# Fitting a helical minibinder to a SnoaL-like domain

How does a pair of helices cover a β-sheet whose surface is part oily and part charged? Our target, a SnoaL-like domain-containing protein from Alphaproteobacteria, presents tryptophans and aliphatic side chains among arginines and acidic residues, with loop backbone exposed nearby. A binder has to shield the nonpolar surfaces from water while leaving the polar groups solvated or suitably paired.

Target sequence: MASIRDRLNNLARDYAIAWSSGEPEAVAEFYAPDGQITINRGEPLQGRPAIAEMAKGFYAEFPDLEVRCDMMRWAGNHAIFVWTLEGHHSQTGNHVVTRGWEEWELTPDFKVQTSLGWFDADDYQRQIDGA

Starting minibinder, 71 residues: QSLFAQYTKEETELFKKIVRVARDLVEKSKSFFKGLDRMIEAIEAFFDPELGGEFSLENGKKVLAKLKALQ

Co-folded model of the target and the binder:
Amino acid sequence: MASIRDRLNNLARDYAIAWSSGEPEAVAEFYAPDGQITINRGEPLQGRPAIAEMAKGFYAEFPDLEVRCDMMRWAGNHAIFVWTLEGHHSQTGNHVVTRGWEEWELTPDFKVQTSLGWFDADDYQRQIDGA
Amino acid sequence: QSLFAQYTKEETELFKKIVRVARDLVEKSKSFFKGLDRMIEAIEAFFDPELGGEFSLENGKKVLAKLKALQ
């Protein structure tokens, strides 16, 4: 019933909803079982357990974390997901609002095989610190 | 049809190249968020609103040339 366009637009929205749910496994289930994410050219987080641990880390620092989809575009199996993330840091109490994106390679069944994530880590830390 | 049959290999590779060049420009930018705004604008131009938001190879090539000129 849903078109491919509808499936992909819904994928981006539902991924943001999953991030906002506070449920690490909900985020990980968007990835292929052997999928991975690399953030800011850091070490790849390989497989759903590692991805769930990443999400759990974010929720520990931002218990009220929210993620919104600002844009989703694709051609073939390649997509770009642009997001806004916000919350209040659990240790400093400071409000953080930042933006970034993920570049996806998708499986035929609409799972993230690879993600390259990008955001301004220095600005993020400054906001956490209140600077 | 397959999930990805909507776009030719040429269209897919051009999209990937636009994203890669735009990302490189963000990395070189003194302002991440201004760089991100330019990347969003470039990607949106790839999908021509006068064609109902459909991909246009001609527009994509113009976008890529513009991005490369900024490198």
């Amino acid at each position: 019933m849903a078109s491919i366009r509808d499936r992909l637009n819904n994928l981006a929205r539902d991924y943001a909803i999953a991030w906002s749910s506070g449920e690490p496994e909900a985020v990980a289930e968007f990835y292929a079982p052997d999928g991975q994410i690399t953030i800011n050219r850091g070490e790849p987080l390989q497989g759903r357990p590692a991805i769930a641990e990443m999400a759990k880390g974010f929720y520990a620092e931002f218990p009220d974390l929210e993620v919104r989809c600002d844009m989703m575009r694709w051609a073939g199996n390649h997509a770009i997901f642009v997001w806004t993330l916000e919350g209040h840091h659990s240790q400093t109490g400071n409000h953080v609002v930042t933006r970034g994106w993920e570049e996806w390679e998708l499986t035929p069944d609409f799972k993230v095989q690879t993600s390259l994530g990008w955001f301004d880590a220095d600005d993020y830390q400054r906001q956490i610190d209140g600077a | 049809q397959s999930l990805f049959a909507q776009y030719t290999k040429e269209e897919t590779e051009l999209f990937k190249k636009i994203v890669r060049v735009a990302r490189d420009l963000v990395e070189k930018s003194k302002s991440f968020f201004k760089g991100l705004d330019r990347m969003i604008e470039a990607i949106e131009a790839f999908f021509d609103p006068e064609l109902g938001g459909e991909f246009s190879l001609e527009n994509g090539k113009k976008v890529l040339a513009k991005l490369k000129a900024l490198q």

The binder's N-terminal loop lies against target I4 and the turns around G76 and P108. Helix 1 runs from target A75 toward W101 and W118, while helix 2 covers target M71, I80, V82, R99 and W101. Each mutant is compared with the parent sequence, meaning the best design up to that point. All structures and effects on binding here come from computation, not experiment.

## 1. D37E

With D37E in helix 2, the mutant performs about as well as the parent sequence in silico. The aspartate forms a salt bridge with target R99, whereas the longer glutamate only grazes that arginine. This ion pair seems to contribute little, perhaps because water competes well for both charges. D37 stays.

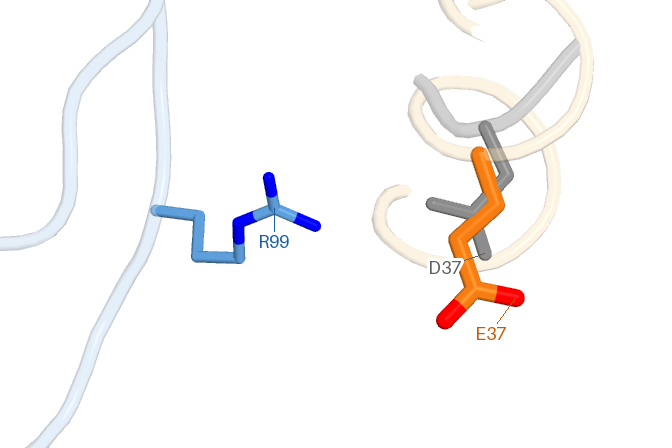
D37E beside target R99, with the old side chain in gray, the new one in orange and the target in blue. In every panel, a dashed line is a polar contact in that particular model; the discussion ignores those that don't recur across predictions.

## 2. S2A

S2A, in the N-terminal loop, makes no appreciable difference in silico. Serine only brushes target I4, and alanine finds no lasting partner, so removing the hydroxyl apparently disturbs little. The parent sequence is unchanged.

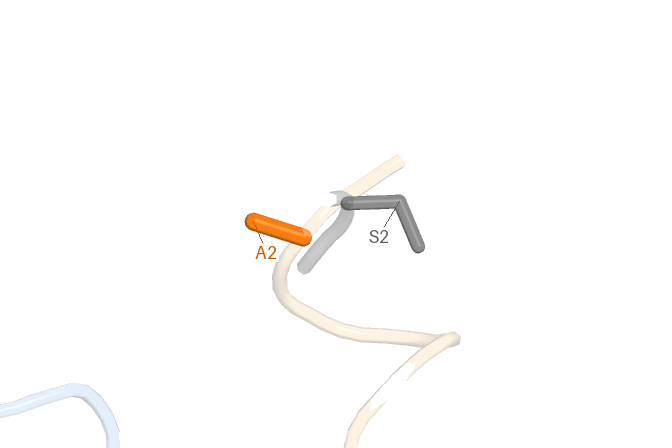
S2A, with no target residue near enough to be drawn.

## 3. I43D and E44V

The helix 2 double mutant I43D/E44V underperforms by a wide margin in silico. Binder I43 rests against target M71, R73 and I80, but aspartate keeps only M71. Binder E44 touches target M71 and pairs with R73, and valine does neither.

Placing a carboxylate on a largely nonpolar patch probably carries a heavy desolvation cost, although this mutant cannot separate that from the lost salt bridge. Neither mutation is kept.

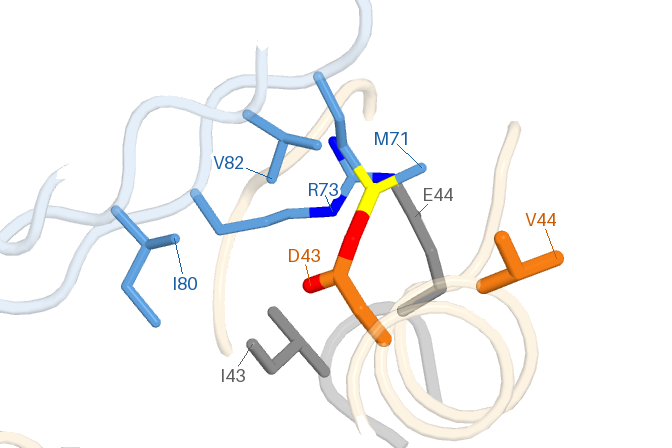
I43D and E44V with target M71, R73, I80 and V82.

## 4. F15L and R23L

Combining F15L and R23L in helix 1 gives a mutant that underperforms in silico. Leucine at position 15 still meets target W74, A75 and H78, and trades R73 for I80. Leucine at position 23 stays against target W101 and W118 but cannot reproduce arginine's salt bridge to E103. Either the missing aromatic face or the missing charge could be responsible. F15 and R23 remain.

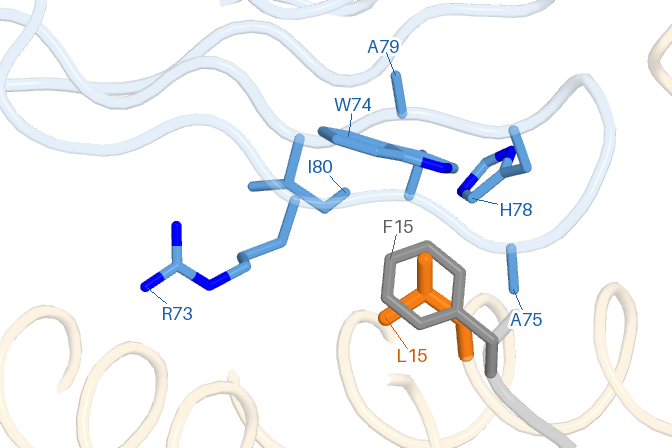
F15L among target R73, W74, A75, H78 and I80.

## 5. E27L

The helix 1 mutant E27L outperforms the parent sequence in silico. Glutamate forms a salt bridge with target R41; leucine gives this up and settles against target W118. A plausible reading is that covering the indole with hydrocarbon is worth more than the ion pair. The binder's N-terminus also shifts, with Q1 reaching target I4 and L3 exchanging target P108 for L8 and N77. E27L joins the parent sequence.

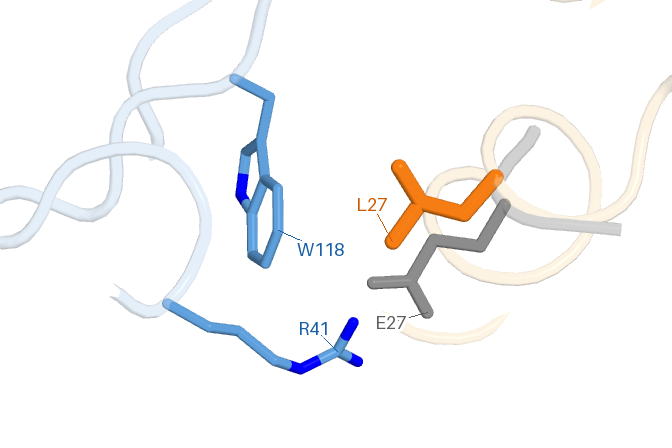
E27L with target R41 and W118.

## 6. T12V

T12V, in helix 1, comes out level with the new parent sequence in silico. Threonine sits against target A75, G76 and H78, while the similarly shaped valine only skims that turn. Exchanging a hydroxyl for a methyl brings no predicted benefit here, and T12 is retained.

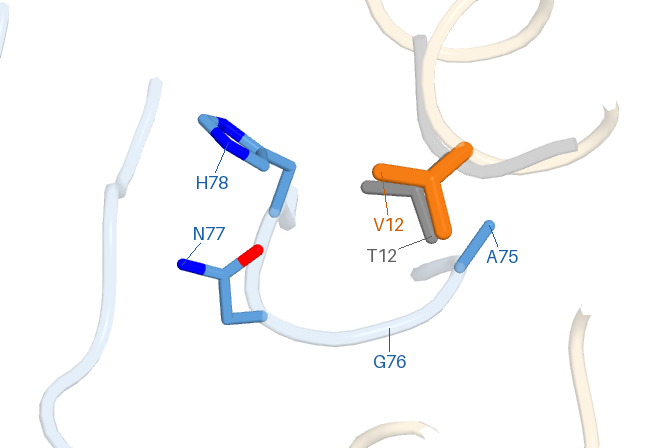
T12V next to target A75, G76, N77 and H78.

## 7. F4N and F47D

Two loop mutations, F4N and F47D, together leave performance in silico about the same. At binder position 4, ring contacts with target G76 and N77 give way to a hydrogen bond to the N77 backbone. At position 47, packing against target R73 becomes a salt bridge, while binder E44 loses its own bridge to that arginine. The new polar interactions may simply replace what is lost. The pair is not adopted.

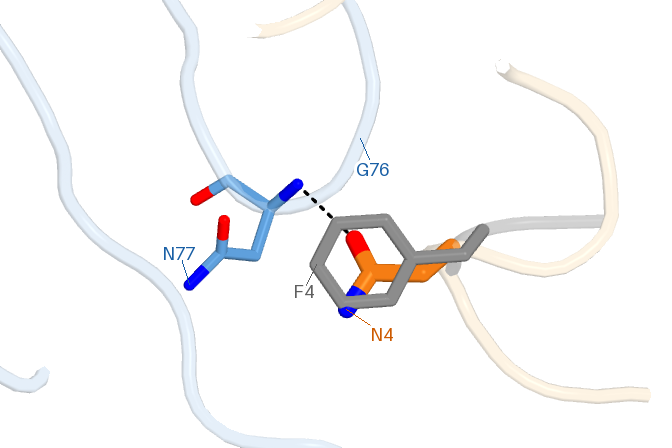
F4N beside target G76 and N77.

## 8. E44P and F55Y

A mutant carrying E44P and F55Y roughly matches the parent sequence in silico. Proline in helix 2 gives up glutamate's contact with target M71 and its salt bridge to R73. In the following loop, tyrosine loses the contact that phenylalanine makes with target A75.

This tolerance suggests that binder E44 is dispensable, which makes I43D the likelier cause of the drop in mutant 3. The parent sequence stands.

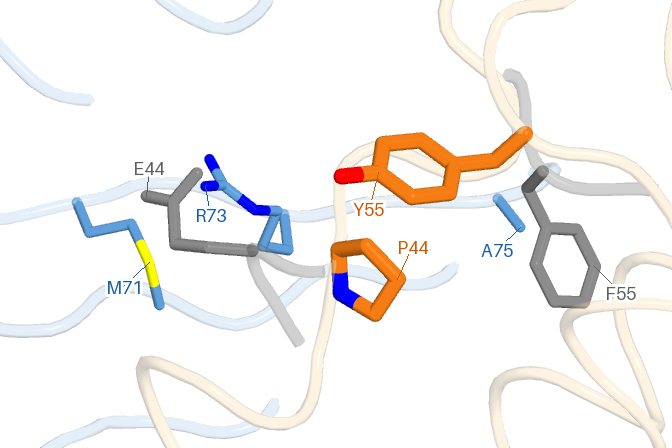
E44P and F55Y with target M71, R73 and A75.

## 9. F4L and F32R

F4L with F32R underperforms severely in silico. In helix 2, binder F32 spans target W101, F119 and D120, whereas arginine touches only D120. In the N-terminal loop, leucine keeps target G76 but loses N77.

Since position 4 gives up its ring in mutant 7 without a net penalty, the loss of aromatic packing at position 32 is the stronger suspect, though it is not tested alone. Both mutations are discarded.

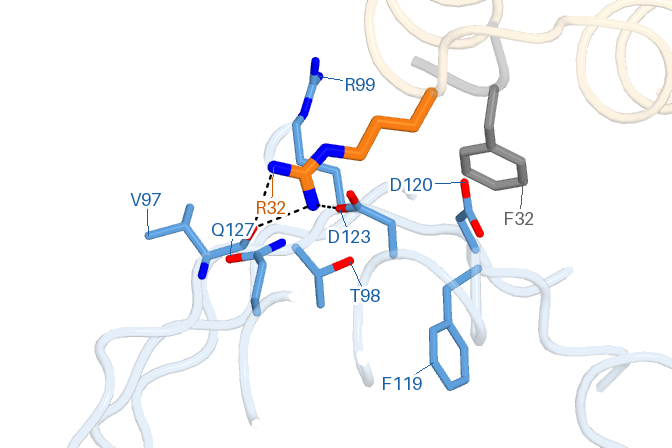
F32R with nearby target residues including R99, F119, D120 and D123.

## 10. Y7F and M39R

In silico, the Y7F/M39R mutant greatly underperforms the parent sequence. Phenylalanine at loop position 7 broadens its contact from target A75 to include W74 and G76. In helix 2, however, methionine lies on target I80 and W101, and arginine makes no stable contact in its place. Offering a charge to this hydrophobic patch probably accounts for much of the decline. Neither change carries forward.

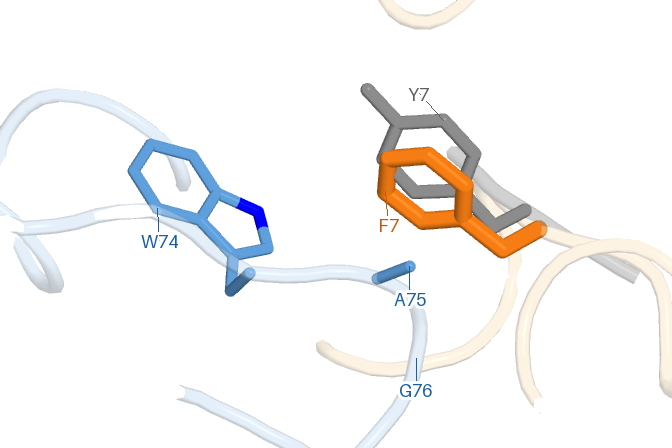
Y7F against target W74, A75 and G76.

## 11. L36Y

L36Y in helix 2 is essentially neutral in silico. Tyrosine preserves leucine's contacts with target R99 and W101 and extends to V82 and G100. The wider footprint does not explain the flat result, a reminder that touching more of the target need not improve predicted binding. L36 stays.

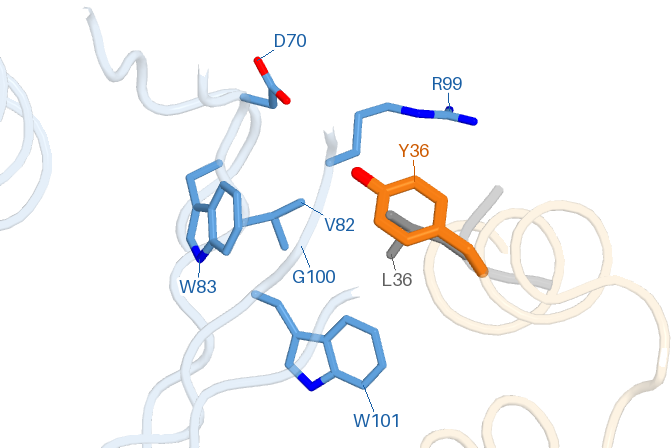
L36Y with target residues including V82, R99, G100 and W101.

## 12. Q1T

At the very N-terminus, Q1T neither outperforms nor underperforms in silico. Glutamine and threonine both lean on target I4, so this contact appears indifferent to which polar side chain supplies it. The parent sequence keeps Q1.

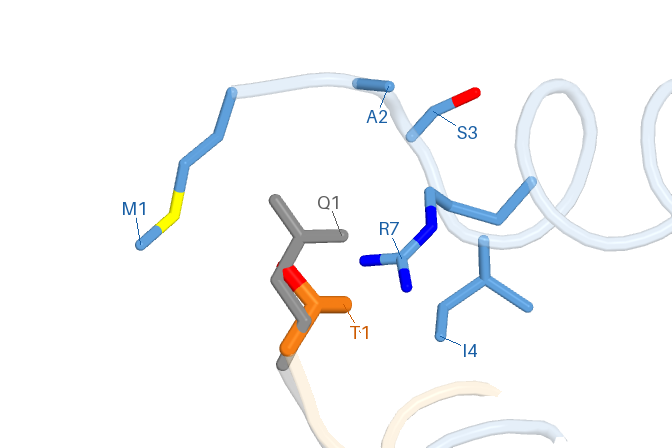
Q1T near target M1, A2, S3, I4 and R7.

## 13. M39F

The M39F mutant performs on a par with the parent sequence in silico. From helix 2, phenylalanine reaches target I80 and W101 just as methionine does. Read alongside mutant 10, this suggests that the position calls for a hydrophobic side chain but allows some freedom of shape. M39 is retained.

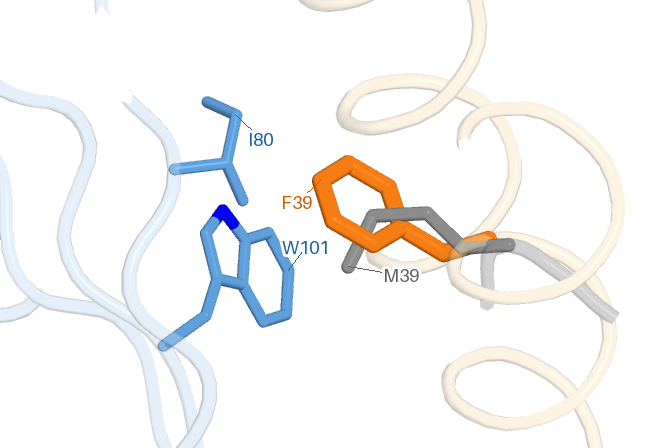
M39F with target I80 and W101.

## 14. L3P and F4Y

Together, L3P and F4Y outperform the parent sequence in silico. Proline keeps leucine's contact with target F110 and exchanges L8, N77 and L106 for P108. Tyrosine retains target G76 and N77, adds I4, T107 and F110, and hydrogen-bonds to the T107 backbone. Nearby, binder Y7 gains a hydrogen bond to target W74.

Proline may restrain the N-terminal loop while tyrosine anchors it, but their shares cannot be separated. Both enter the parent sequence.

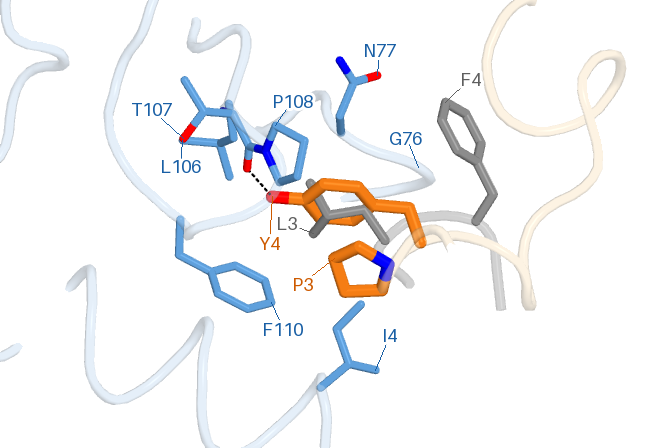
L3P and F4Y with target residues including I4, N77, T107, P108 and F110.

## 15. V26L

V26L, in helix 1, underperforms sharply in silico. Both side chains touch target W101, and the mutant even gains contacts elsewhere, so the contacts do not account for the result. One possibility is that the longer leucine fits poorly where a compact, β-branched valine meets the indole. V26 remains.

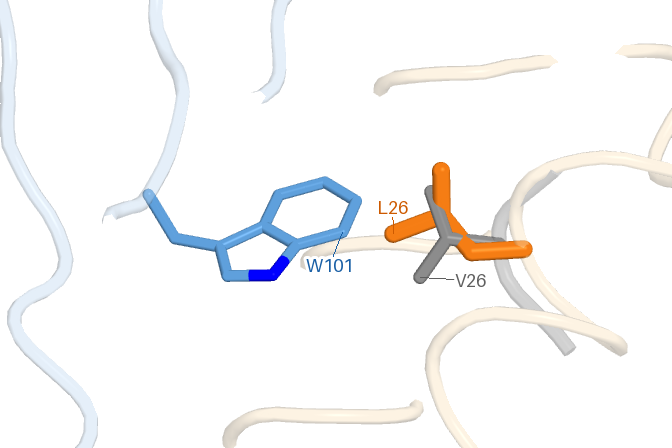
V26L beside target W101.

## 16. Y4L and F33K

Pairing Y4L with F33K produces a mutant that underperforms in silico. Leucine in the N-terminal loop loses target I4 and T107, including the backbone hydrogen bond, and binder Y7 loses its bond to target W74. In helix 2, F33 lies against target R99 and D123, while lysine holds on to neither, possibly because R99 repels it. Either site could contribute, and neither mutation is kept.

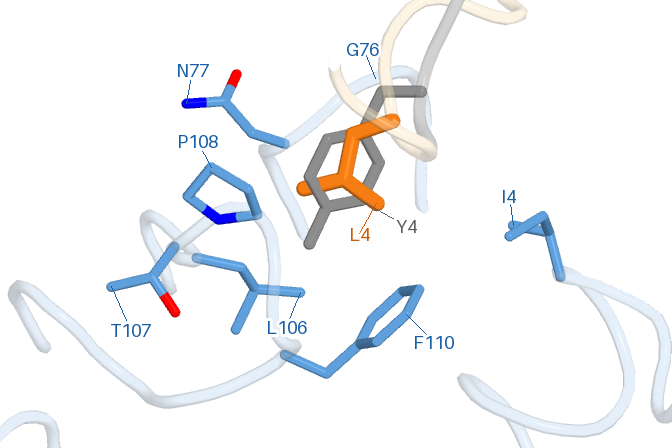
Y4L with target residues including I4, G76, N77, T107 and F110.

## 17. F33N

On its own, F33N ties approximately with the parent sequence in silico. Asparagine loses target D123 and has only glancing contact with R99, while binder F32, L36 and I40 pick up contacts along helix 2. The ring thus seems dispensable, pointing to Y4L or the lysine's charge as the trouble in mutant 16. F33 stays.

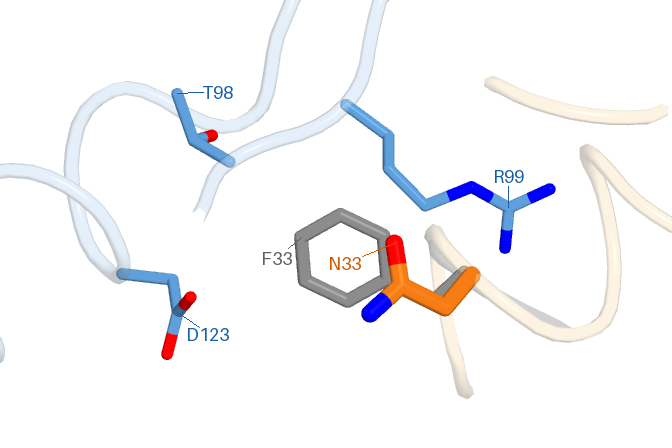
F33N near target T98, R99 and D123.

## 18. F55V

With F55V in the loop after helix 2, the mutant outperforms the parent sequence in silico. Phenylalanine rests on target A75, whereas valine scarcely reaches W74 and A75. The gains appear in helix 1, where binder T12 hydrogen-bonds to the backbone of target A75 and binder F15 reaches target I80. Removing bulk may let these residues seat more closely. F55V is carried forward.

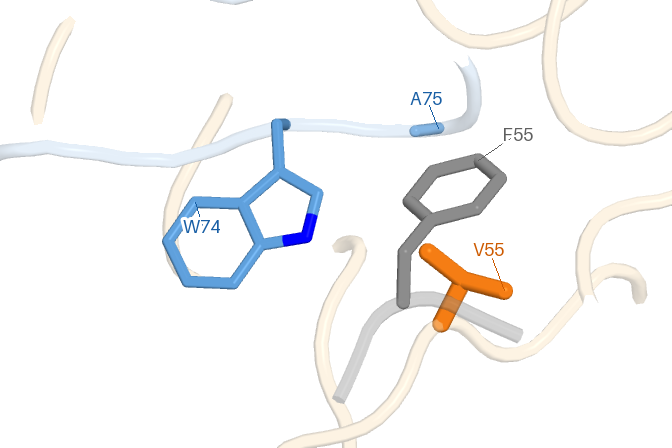
F55V beside target W74 and A75.

## 19. Y4L and Y7F

The N-terminal loop mutant Y4L/Y7F underperforms in silico. Leucine keeps only target G76 and N77, forfeiting I4, F110 and the hydrogen bond to T107. Phenylalanine preserves the packing at position 7 but has no hydroxyl to offer target W74. Binder T12 also loses its bond to target A75.

Both Y4L mutants fall behind, which supports a role for Y4, although neither isolates it. Both tyrosines stay.

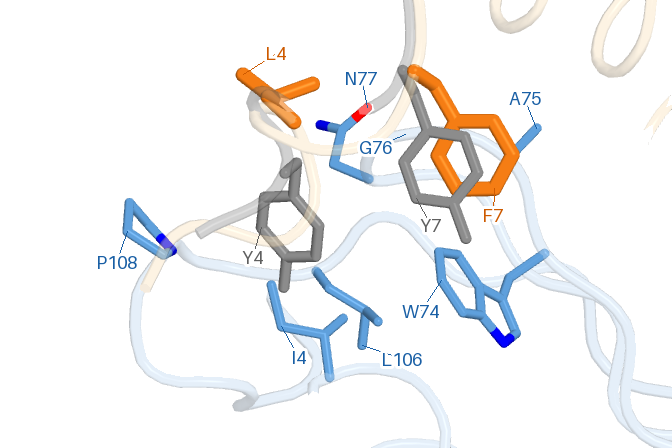
Y4L and Y7F with target residues including I4, W74, A75, G76 and N77.

## The resulting design and the target's preferences

The best design of the series carries L3P, F4Y, E27L and F55V. It far outperforms the starting sequence in silico, and its interface is predicted with confidence.

Final sequence: QSPYAQYTKEETELFKKIVRVARDLVLKSKSFFKGLDRMIEAIEAFFDPELGGEVSLENGKKVLAKLKALQ

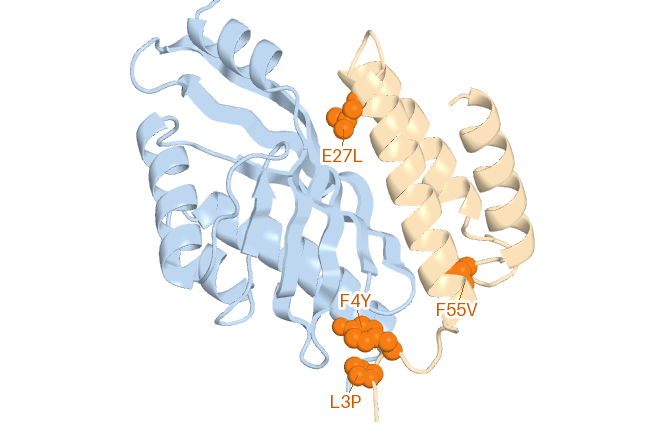
The whole final complex, with the target in pale blue, the binder in pale orange and side chains that differ from the start as orange spheres.

The predictions favor hydrophobic cover for target I80, W101 and W118. On the binder, that means compact valine at position 26, leucine over glutamate at 27, and methionine or phenylalanine at 39. Evidence from double mutants also supports an aromatic ring at 32, isoleucine at 43, and keeping F15 together with R23, whose charge pairs with target E103.

At the target's turns, the models prefer packing combined with hydrogen bonds: binder P3 with Y4, which bonds to the backbone of target T107, and binder Y7, which bonds to target W74. Valine is preferred to an aromatic side chain at binder position 55. Positions 1, 2, 12, 33, 36, 37, 44 and 47 each tolerate at least one substitution, and the salt bridges made by D37 and E44 appear optional.

The predictions argue against lengthening binder V26 to leucine and, from paired mutations, against replacing Y4 with leucine or putting charges at positions 32, 39 and 43. Even with charged target residues close by, they favor close-fitting nonpolar side chains across the middle of this site.